# Fitting a Minibinder to a Cupredoxin-Like Domain

How does a small helical protein cover a surface where greasy side chains lie among charges and exposed backbone? Burying the grease is favorable, but each polar group pulled out of water needs a new partner. Our target, an EfeO-type cupredoxin-like domain-containing protein from a Deltaproteobacteria bacterium, poses this problem.

The target sequence: MRRSPRSVFAHLAVAGPRATVSRFGEVYAFSPAFVAVHRDEPTEISFWNLQPDDDHDFMLVGPDAQVLMKILLPALRKTTYVFTFHDEGLFTFYCTMHQPEMSGQILVLPSRSG

The starting 89-residue binder: QIQKIKDTRLTIKELKKFISIMIENSGKSNKEIMNEISKSFKPRPEGGDDGSDEESKKRFYRFLYKVFENLIFQFNTKEDLIELLKEIQ

Co-folded model of the target and the binder:
Amino acid sequence: MRRSPRSVFAHLAVAGPRATVSRFGEVYAFSPAFVAVHRDEPTEISFWNLQPDDDHDFMLVGPDAQVLMKILLPALRKTTYVFTFHDEGLFTFYCTMHQPEMSGQILVLPSRSG
Amino acid sequence: QIQKIKDTRLTIKELKKFISIMIENSGKSNKEIMNEISKSFKPRPEGGDDGSDEESKKRFYRFLYKVFENLIFQFNTKEDLIELLKEIQ
């Protein structure tokens, strides 16, 4: 019996110019920059690029820098993807055009008890 | 490419330490807890980046603050954090 997808978080938003104000010094950022999910369950990840004129991408890599996904994030578009992790650990994500500032991590936890 | 982001990420060992500090200081204000975390993590680039400049140090501390915000959103009791710590390999 296949389990129904679960939504673990609403979105990884690209922060607007306010994130570049002197407080943090960032021009572009994912928000949140750290997310916990569980392995072996379908996980919905929604990307909201809130910038009117900048495209971004979402590059997700494993512990050995192997590419797990690369998703284009067009300006002012919502992009939704369903992904299932099969390994535990810390996975790194970033925008290939705006690193290191536009980066973060996904913590993949063991399967949940049902 | 991954090399450039080493100063804005944690290792598993560092994450466990981060969570342990949150557990030890449960009940204190968010500001107090972040102060304890900041004291416990040396500003250095992961993997030997050139991180000698103040920009790299600032990026690391900003990243720690972002990690804290997400963890308290998802795991907002001492018991939640203890269980999380047990799940991390």

Every structure and outcome here is a prediction, with no experimental measurement behind it. Substitutions are always in the binder, and each mutant is compared with the parent sequence, the best design so far.

## The strand face and its rim

Can tyrosine in place of Gln1, methionine in place of Ile5, phenylalanine in place of Leu15 and glycine in place of Arg62 be regarded as beneficial? On the target, Gln1 touches Gln99; Ile5 touches Tyr94, Gln99 and Pro100; Leu15 touches Phe34, Leu90 and Leu107; and Arg62 meets Phe24 and forms a salt bridge with Glu26.

No, they are predicted to be highly detrimental. No reliable complex emerges, so we cannot single out a culprit.

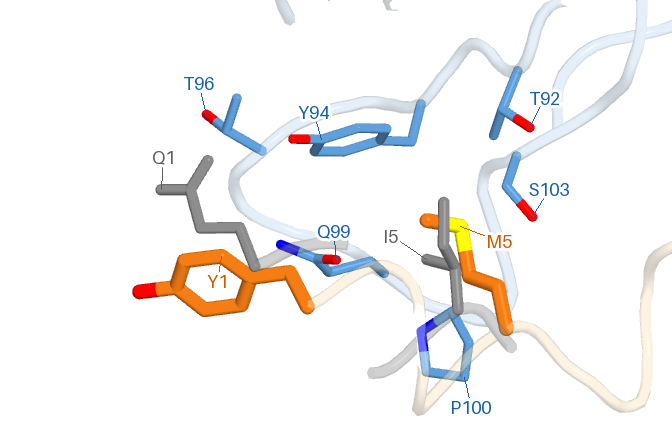
Methionine replaces Ile5 and tyrosine replaces Gln1 near target Tyr94 and Gln99, with old side chains gray, new ones orange and target residues blue. In every panel, a dashed line is a polar contact in that particular model; the text goes by what most predictions agree on, which may be fewer bonds.

Do leucine in place of Ile5 and tryptophan in place of Leu15, at those same patches, reduce affinity?

Yes, predicted affinity falls steeply. Leu5 loses target Gln99. Trp15 hydrogen-bonds to target Gln105 but gives up target Leu107, while binder Leu71 leaves target Phe34. The bulky indole may disturb close packing.

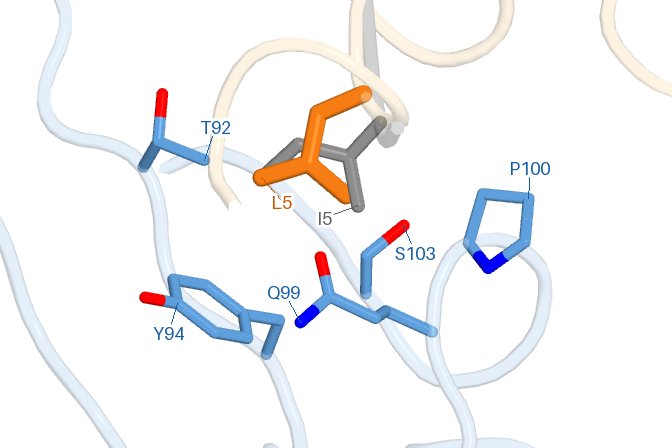
Leucine replaces Ile5 beside target Tyr94, Gln99 and Pro100.

Is binding lost with glutamate in place of Arg9, which rests on target Gln105, and phenylalanine in place of Tyr65, which rests on target Phe24?

Yes, modelled binding declines. Glu9 keeps its contact and adds a hydrogen bond to target Thr92, but Phe65 has no lasting partner. That loss may outweigh the gain.

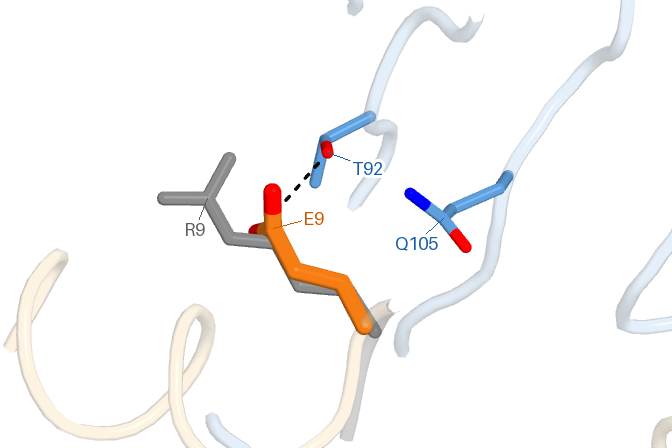
Glutamate replaces Arg9 near target Thr92 and Gln105.

I wonder whether arginine in place of Lys4 and glutamine in place of Leu15 leave the target more firmly bound. Lys4 only grazes target Pro100, whereas Leu15 sits against target Phe34, Leu90 and Leu107.

No, far less firmly, says the prediction, which finds no dependable arrangement. Burying an amide among hydrocarbons is probably costly.

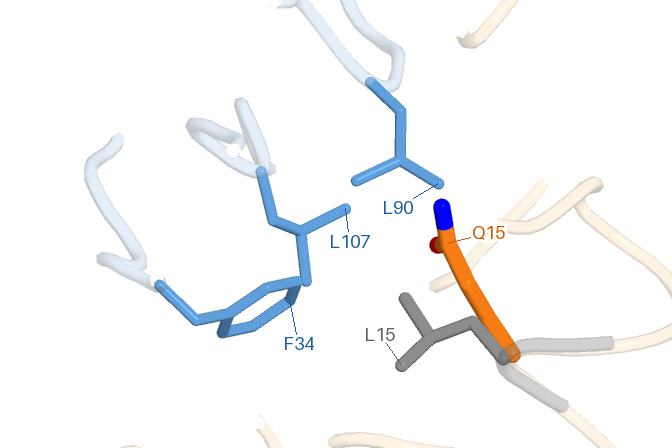
Glutamine replaces Leu15, overlaid on the parent pose near target Phe34, Leu90 and Leu107.

## Backbone contacts along the strands

With glutamine in place of Leu10 and tryptophan in place of Thr11, is binding tightened or loosened? Leu10 hydrogen-bonds through its backbone to target Gln105, and Thr11 brushes target Leu90.

Greatly loosened, by the look of the model, which cannot place the binder with confidence. Glutamine offers the same backbone groups, so an altered loop shape may be responsible.

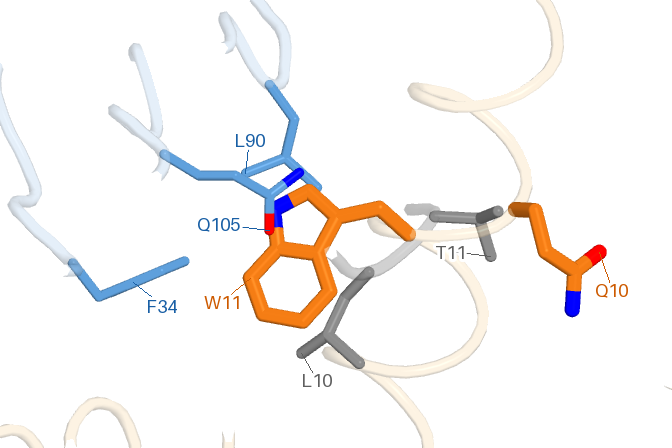
Glutamine replaces Leu10 and tryptophan replaces Thr11, overlaid on the parent pose near target Leu90 and Gln105.

In which direction do asparagine in place of Leu10 and glutamine in place of Asn70 push binding? Leu10 makes that backbone bond, and Asn70 lies against target Pro32 and Phe34.

Sharply downward, as computed, with no trustworthy structure to inspect. Both Leu10 mutants put a polar group there, hinting that its hydrocarbon matters, though neither changes it alone.

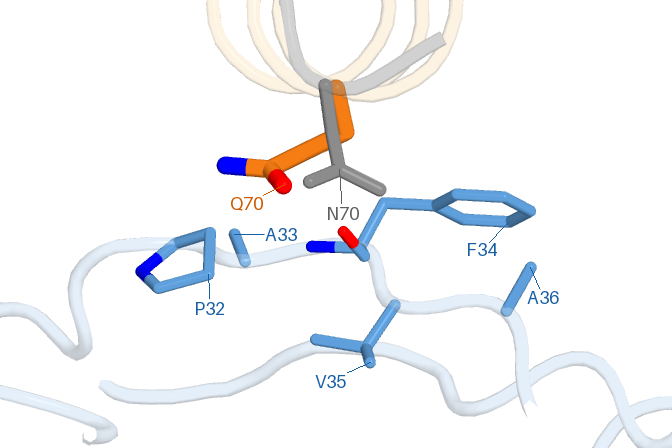
Glutamine replaces Asn70, overlaid on the parent pose near target Pro32 and Phe34.

## Where strands meet loops

Can we count alanine in place of Leu71 and tyrosine in place of Glu87 as beneficial? The old residues touch target Phe34 and Leu109, respectively.

No, the pair is predicted to be detrimental. Tyr87 reaches target Leu109 and Pro110, but Ala71 loses the aromatic ring, probably because a methyl group is too short.

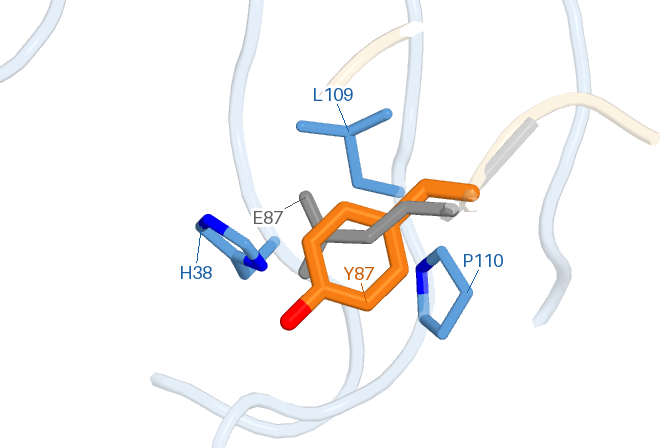
Tyrosine replaces Glu87 near target His38, Leu109 and Pro110.

Do methionine in place of Arg62 and arginine in place of Glu87 reduce affinity? Arg62 engages target Phe24 and Glu26, and Glu87 leans on target Leu109.

No, they raise predicted affinity, and this mutant becomes the parent sequence. Arg87 hydrogen-bonds to target His38, while Met62 makes no persistent contact. The old salt bridge seems dispensable, and the new bond may help, but we cannot divide the credit.

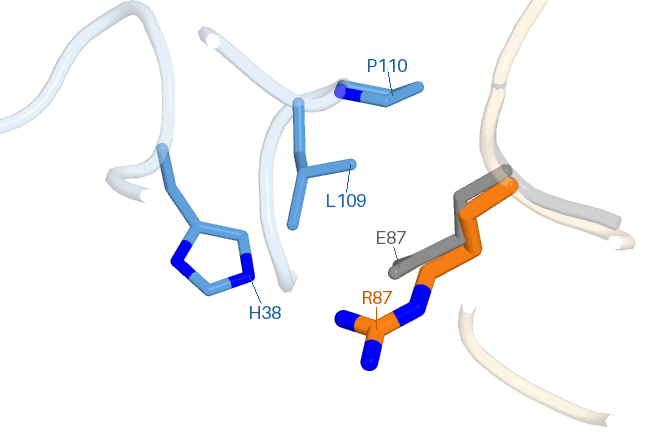
Arginine replaces Glu87 near target His38, Leu109 and Pro110.

Is binding lost with leucine in place of Arg9 and arginine in place of Glu55? In this parent sequence, Arg9 hydrogen-bonds to the target at Ser103 and the Pro100 backbone and touches its Gln105. Glu55 has no regular partner.

No, binding is gained in the model, and both substitutions carry forward. Leu9 lies against target Gly104 and Gln105, and Arg55 skims target Phe24. Perhaps leucine costs less to remove from water than arginine does.

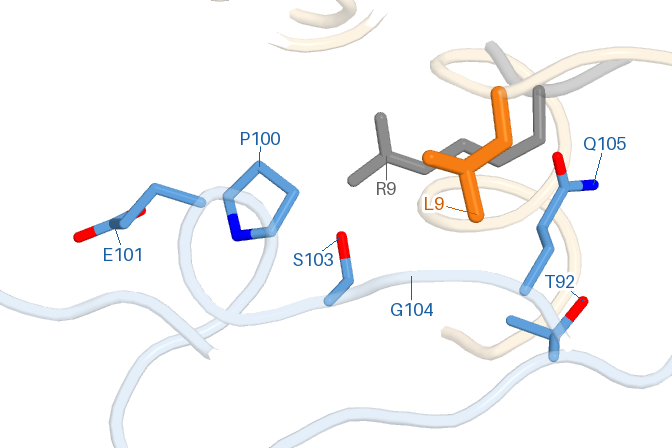
Leucine replaces Arg9 near target Ser103, Gly104 and Gln105.

Would you say that arginine in place of Lys6 and lysine in place of Arg87 hold the target more firmly? Both old residues hydrogen-bond to target backbone, Lys6 at Pro63 and Arg87 now at Pro110 and Ser111.

No, about as firmly by prediction, so the parent sequence stays. Arg6 adds a bond to target Gly62, while Lys87 merely touches target Pro110. Gain and loss may cancel.

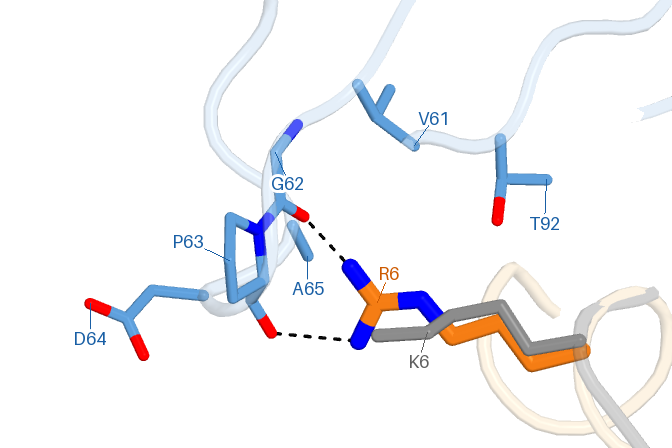
Arginine replaces Lys6 near target Gly62, Pro63 and Thr92.

## Around target Phe34 and Gln105

With glutamate in place of Leu10 and tryptophan in place of Thr11, does binding tighten or loosen? The old pair still bonds to target Gln105 and brushes target Leu90.

It loosens greatly, to judge by the calculation, which settles on no convincing complex. Polarity at position 10 and bulk at position 11 both remain suspects.

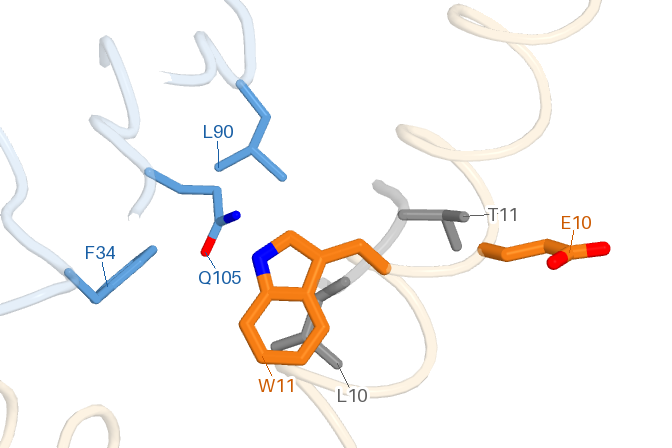
Glutamate replaces Leu10 and tryptophan replaces Thr11 near target Phe34, Leu90 and Gln105.

Which way does binding move with leucine in place of Ile5, arginine in place of Lys6, lysine in place of Phe63 and tyrosine in place of Leu71? On the target, Ile5 covers the Tyr94 patch, Lys6 bonds to Pro63, Phe63 touches Ala33 and Gln105, and Leu71 touches Phe34.

Far downward in the prediction, leaving the binder's placement uncertain. Arg6 seemed tolerable earlier, so suspicion falls on the others, particularly a charge where a phenyl ring sat.

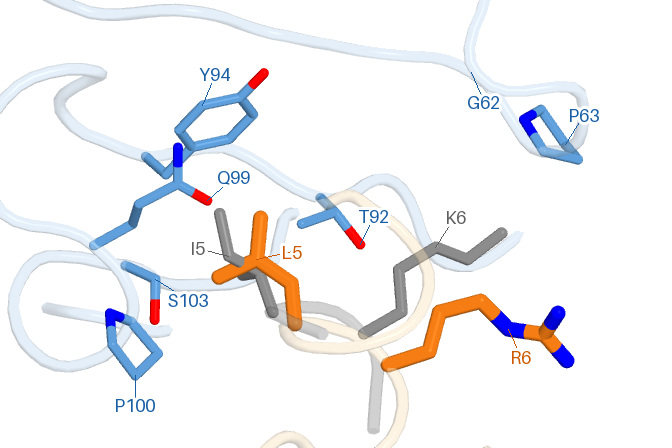
Leucine replaces Ile5 and arginine replaces Lys6 near target Pro63, Tyr94 and Gln99.

Can aspartate in place of Lys4, lysine in place of Arg59, glutamine in place of Lys66 and aspartate in place of Asn70 be considered beneficial? Lys4 has no stable contact, Arg59 touches target Glu101, Lys66 touches target Ala33, and Asn70 bonds to the backbone of target Phe34.

Yes, they are predicted to be beneficial, and all four enter the parent sequence. Lys59 hydrogen-bonds to target backbone at Glu101 and Ser103, as Asp70 does at Ala33 and Phe34. Gln66 keeps target Ala33, Asp4 remains unengaged, and binder Arg55 gains a salt bridge to target Glu101. This richer polar network plausibly explains the gain, though no substitution is tested alone.

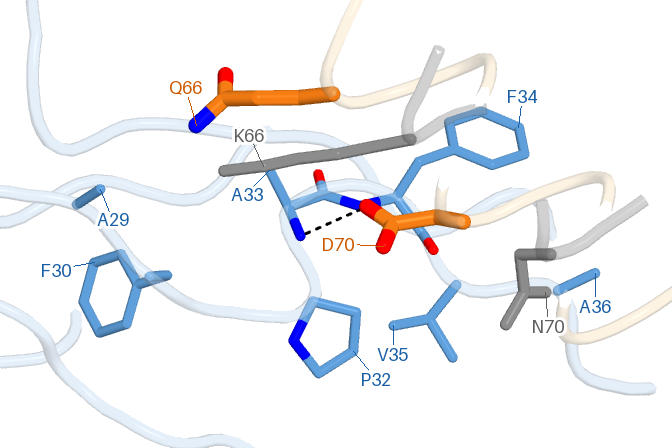
Aspartate replaces Asn70 and glutamine replaces Lys66 near target Pro32, Ala33 and Phe34.

## Along the binder's fourth helix

Do threonine in place of Gln1, which grazes target Gln99, and glutamine in place of Tyr65, which lies against target Arg23 and Phe24, reduce affinity?

Yes, computed affinity drops sharply. Thr1 keeps its glancing contact, but Gln65 disengages and binder Arg55 loses its salt bridge. Together with the earlier phenylalanine mutant, this suggests that tyrosine's ring and hydroxyl both matter.

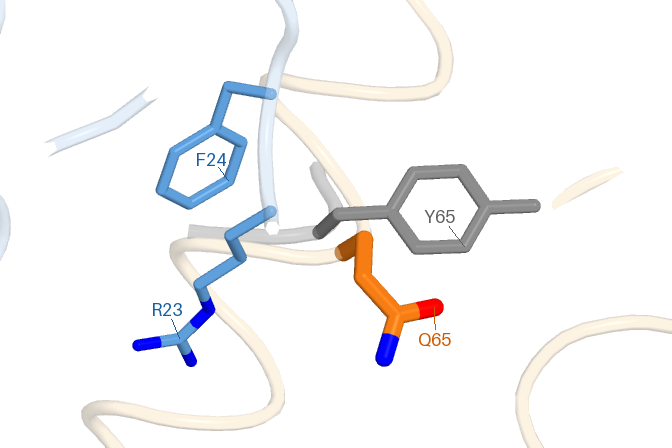
Glutamine replaces Tyr65 beside target Arg23 and Phe24.

Is binding lost with glycine in place of Leu15, alanine in place of Arg55, threonine in place of Tyr65 and phenylalanine in place of Gln74? Their respective target partners are Phe34 and Leu107; Gln99 through Glu101; Arg23 and Phe24; and the backbone of Phe34 and Ala36.

Yes, predicted binding declines severely, and no credible pose remains. Removing several anchors at once is the likely cause.

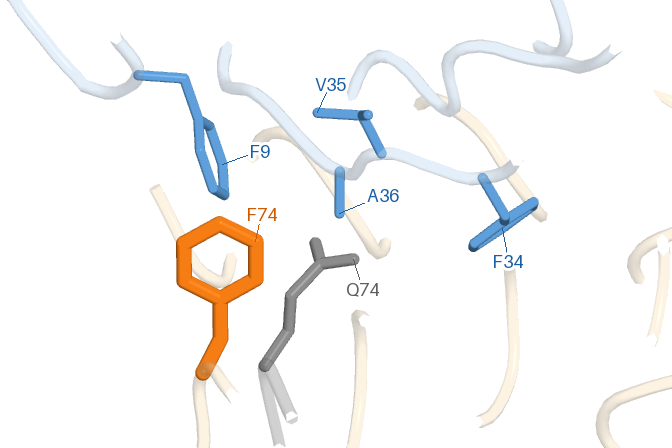
Phenylalanine replaces Gln74, overlaid on the parent pose near target Phe34, Val35 and Ala36.

I'm curious whether arginine in place of Lys59 and isoleucine in place of Leu84 grip the target more firmly. Lys59 bonds to target Glu101 and Ser103, and Leu84 touches target Leu109.

No, less firmly, according to the model. Ile84 keeps its contact, while Arg59 rests on target Pro100 and Glu101 without the backbone bonds. Lysine's compact ammonium group may suit that loop better.

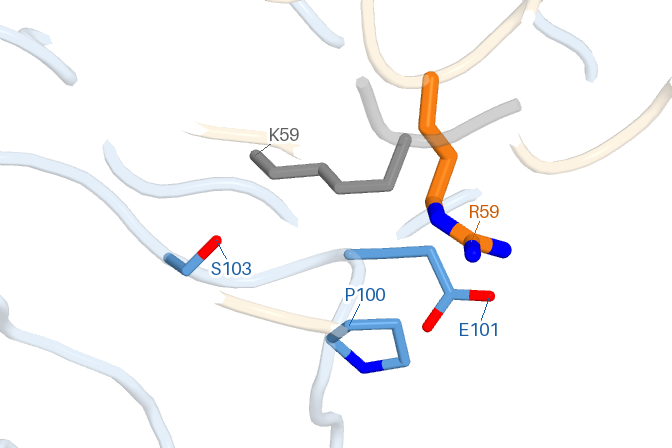
Arginine replaces Lys59 near target Pro100, Glu101 and Ser103.

## The whole interface

The best design carries Asp4, Leu9, Arg55, Lys59, Met62, Gln66, Asp70 and Arg87. Its interface is modelled confidently, and it is predicted to bind far better than the starting binder.

Its sequence: QIQDIKDTLLTIKELKKFISIMIENSGKSNKEIMNEISKSFKPRPEGGDDGSDERSKKKFYMFLYQVFEDLIFQFNTKEDLIELLKRIQ

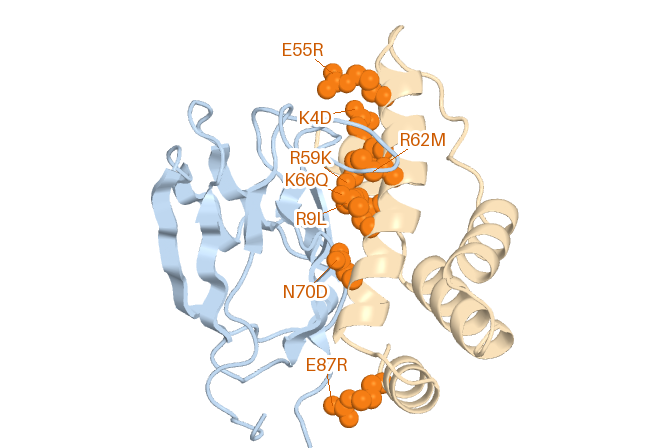
The final complex shows the target in pale blue, the binder in pale orange and side chains that differ from the start as orange spheres.

What, then, does this target want? The predictions favor medium-sized hydrophobic side chains on its strand face: binder Leu15, Val67 and Leu71 around target Phe34, and binder Ile5 against target Tyr94. They also favor keeping the binder's Leu10 and Thr11 loop intact, with Leu9 and Phe63 beside target Gln105 and Tyr65 against target Phe24.

Around that core, they favor polar side chains that reach target backbone, namely binder Arg55, Lys59, Asp70, Gln74 and Arg87. They disfavor bulky, polar or absent side chains at binder position 15, polar ones at 10, and replacements for Tyr65 or Leu71. Since every mutant combines substitutions, each preference remains an inference.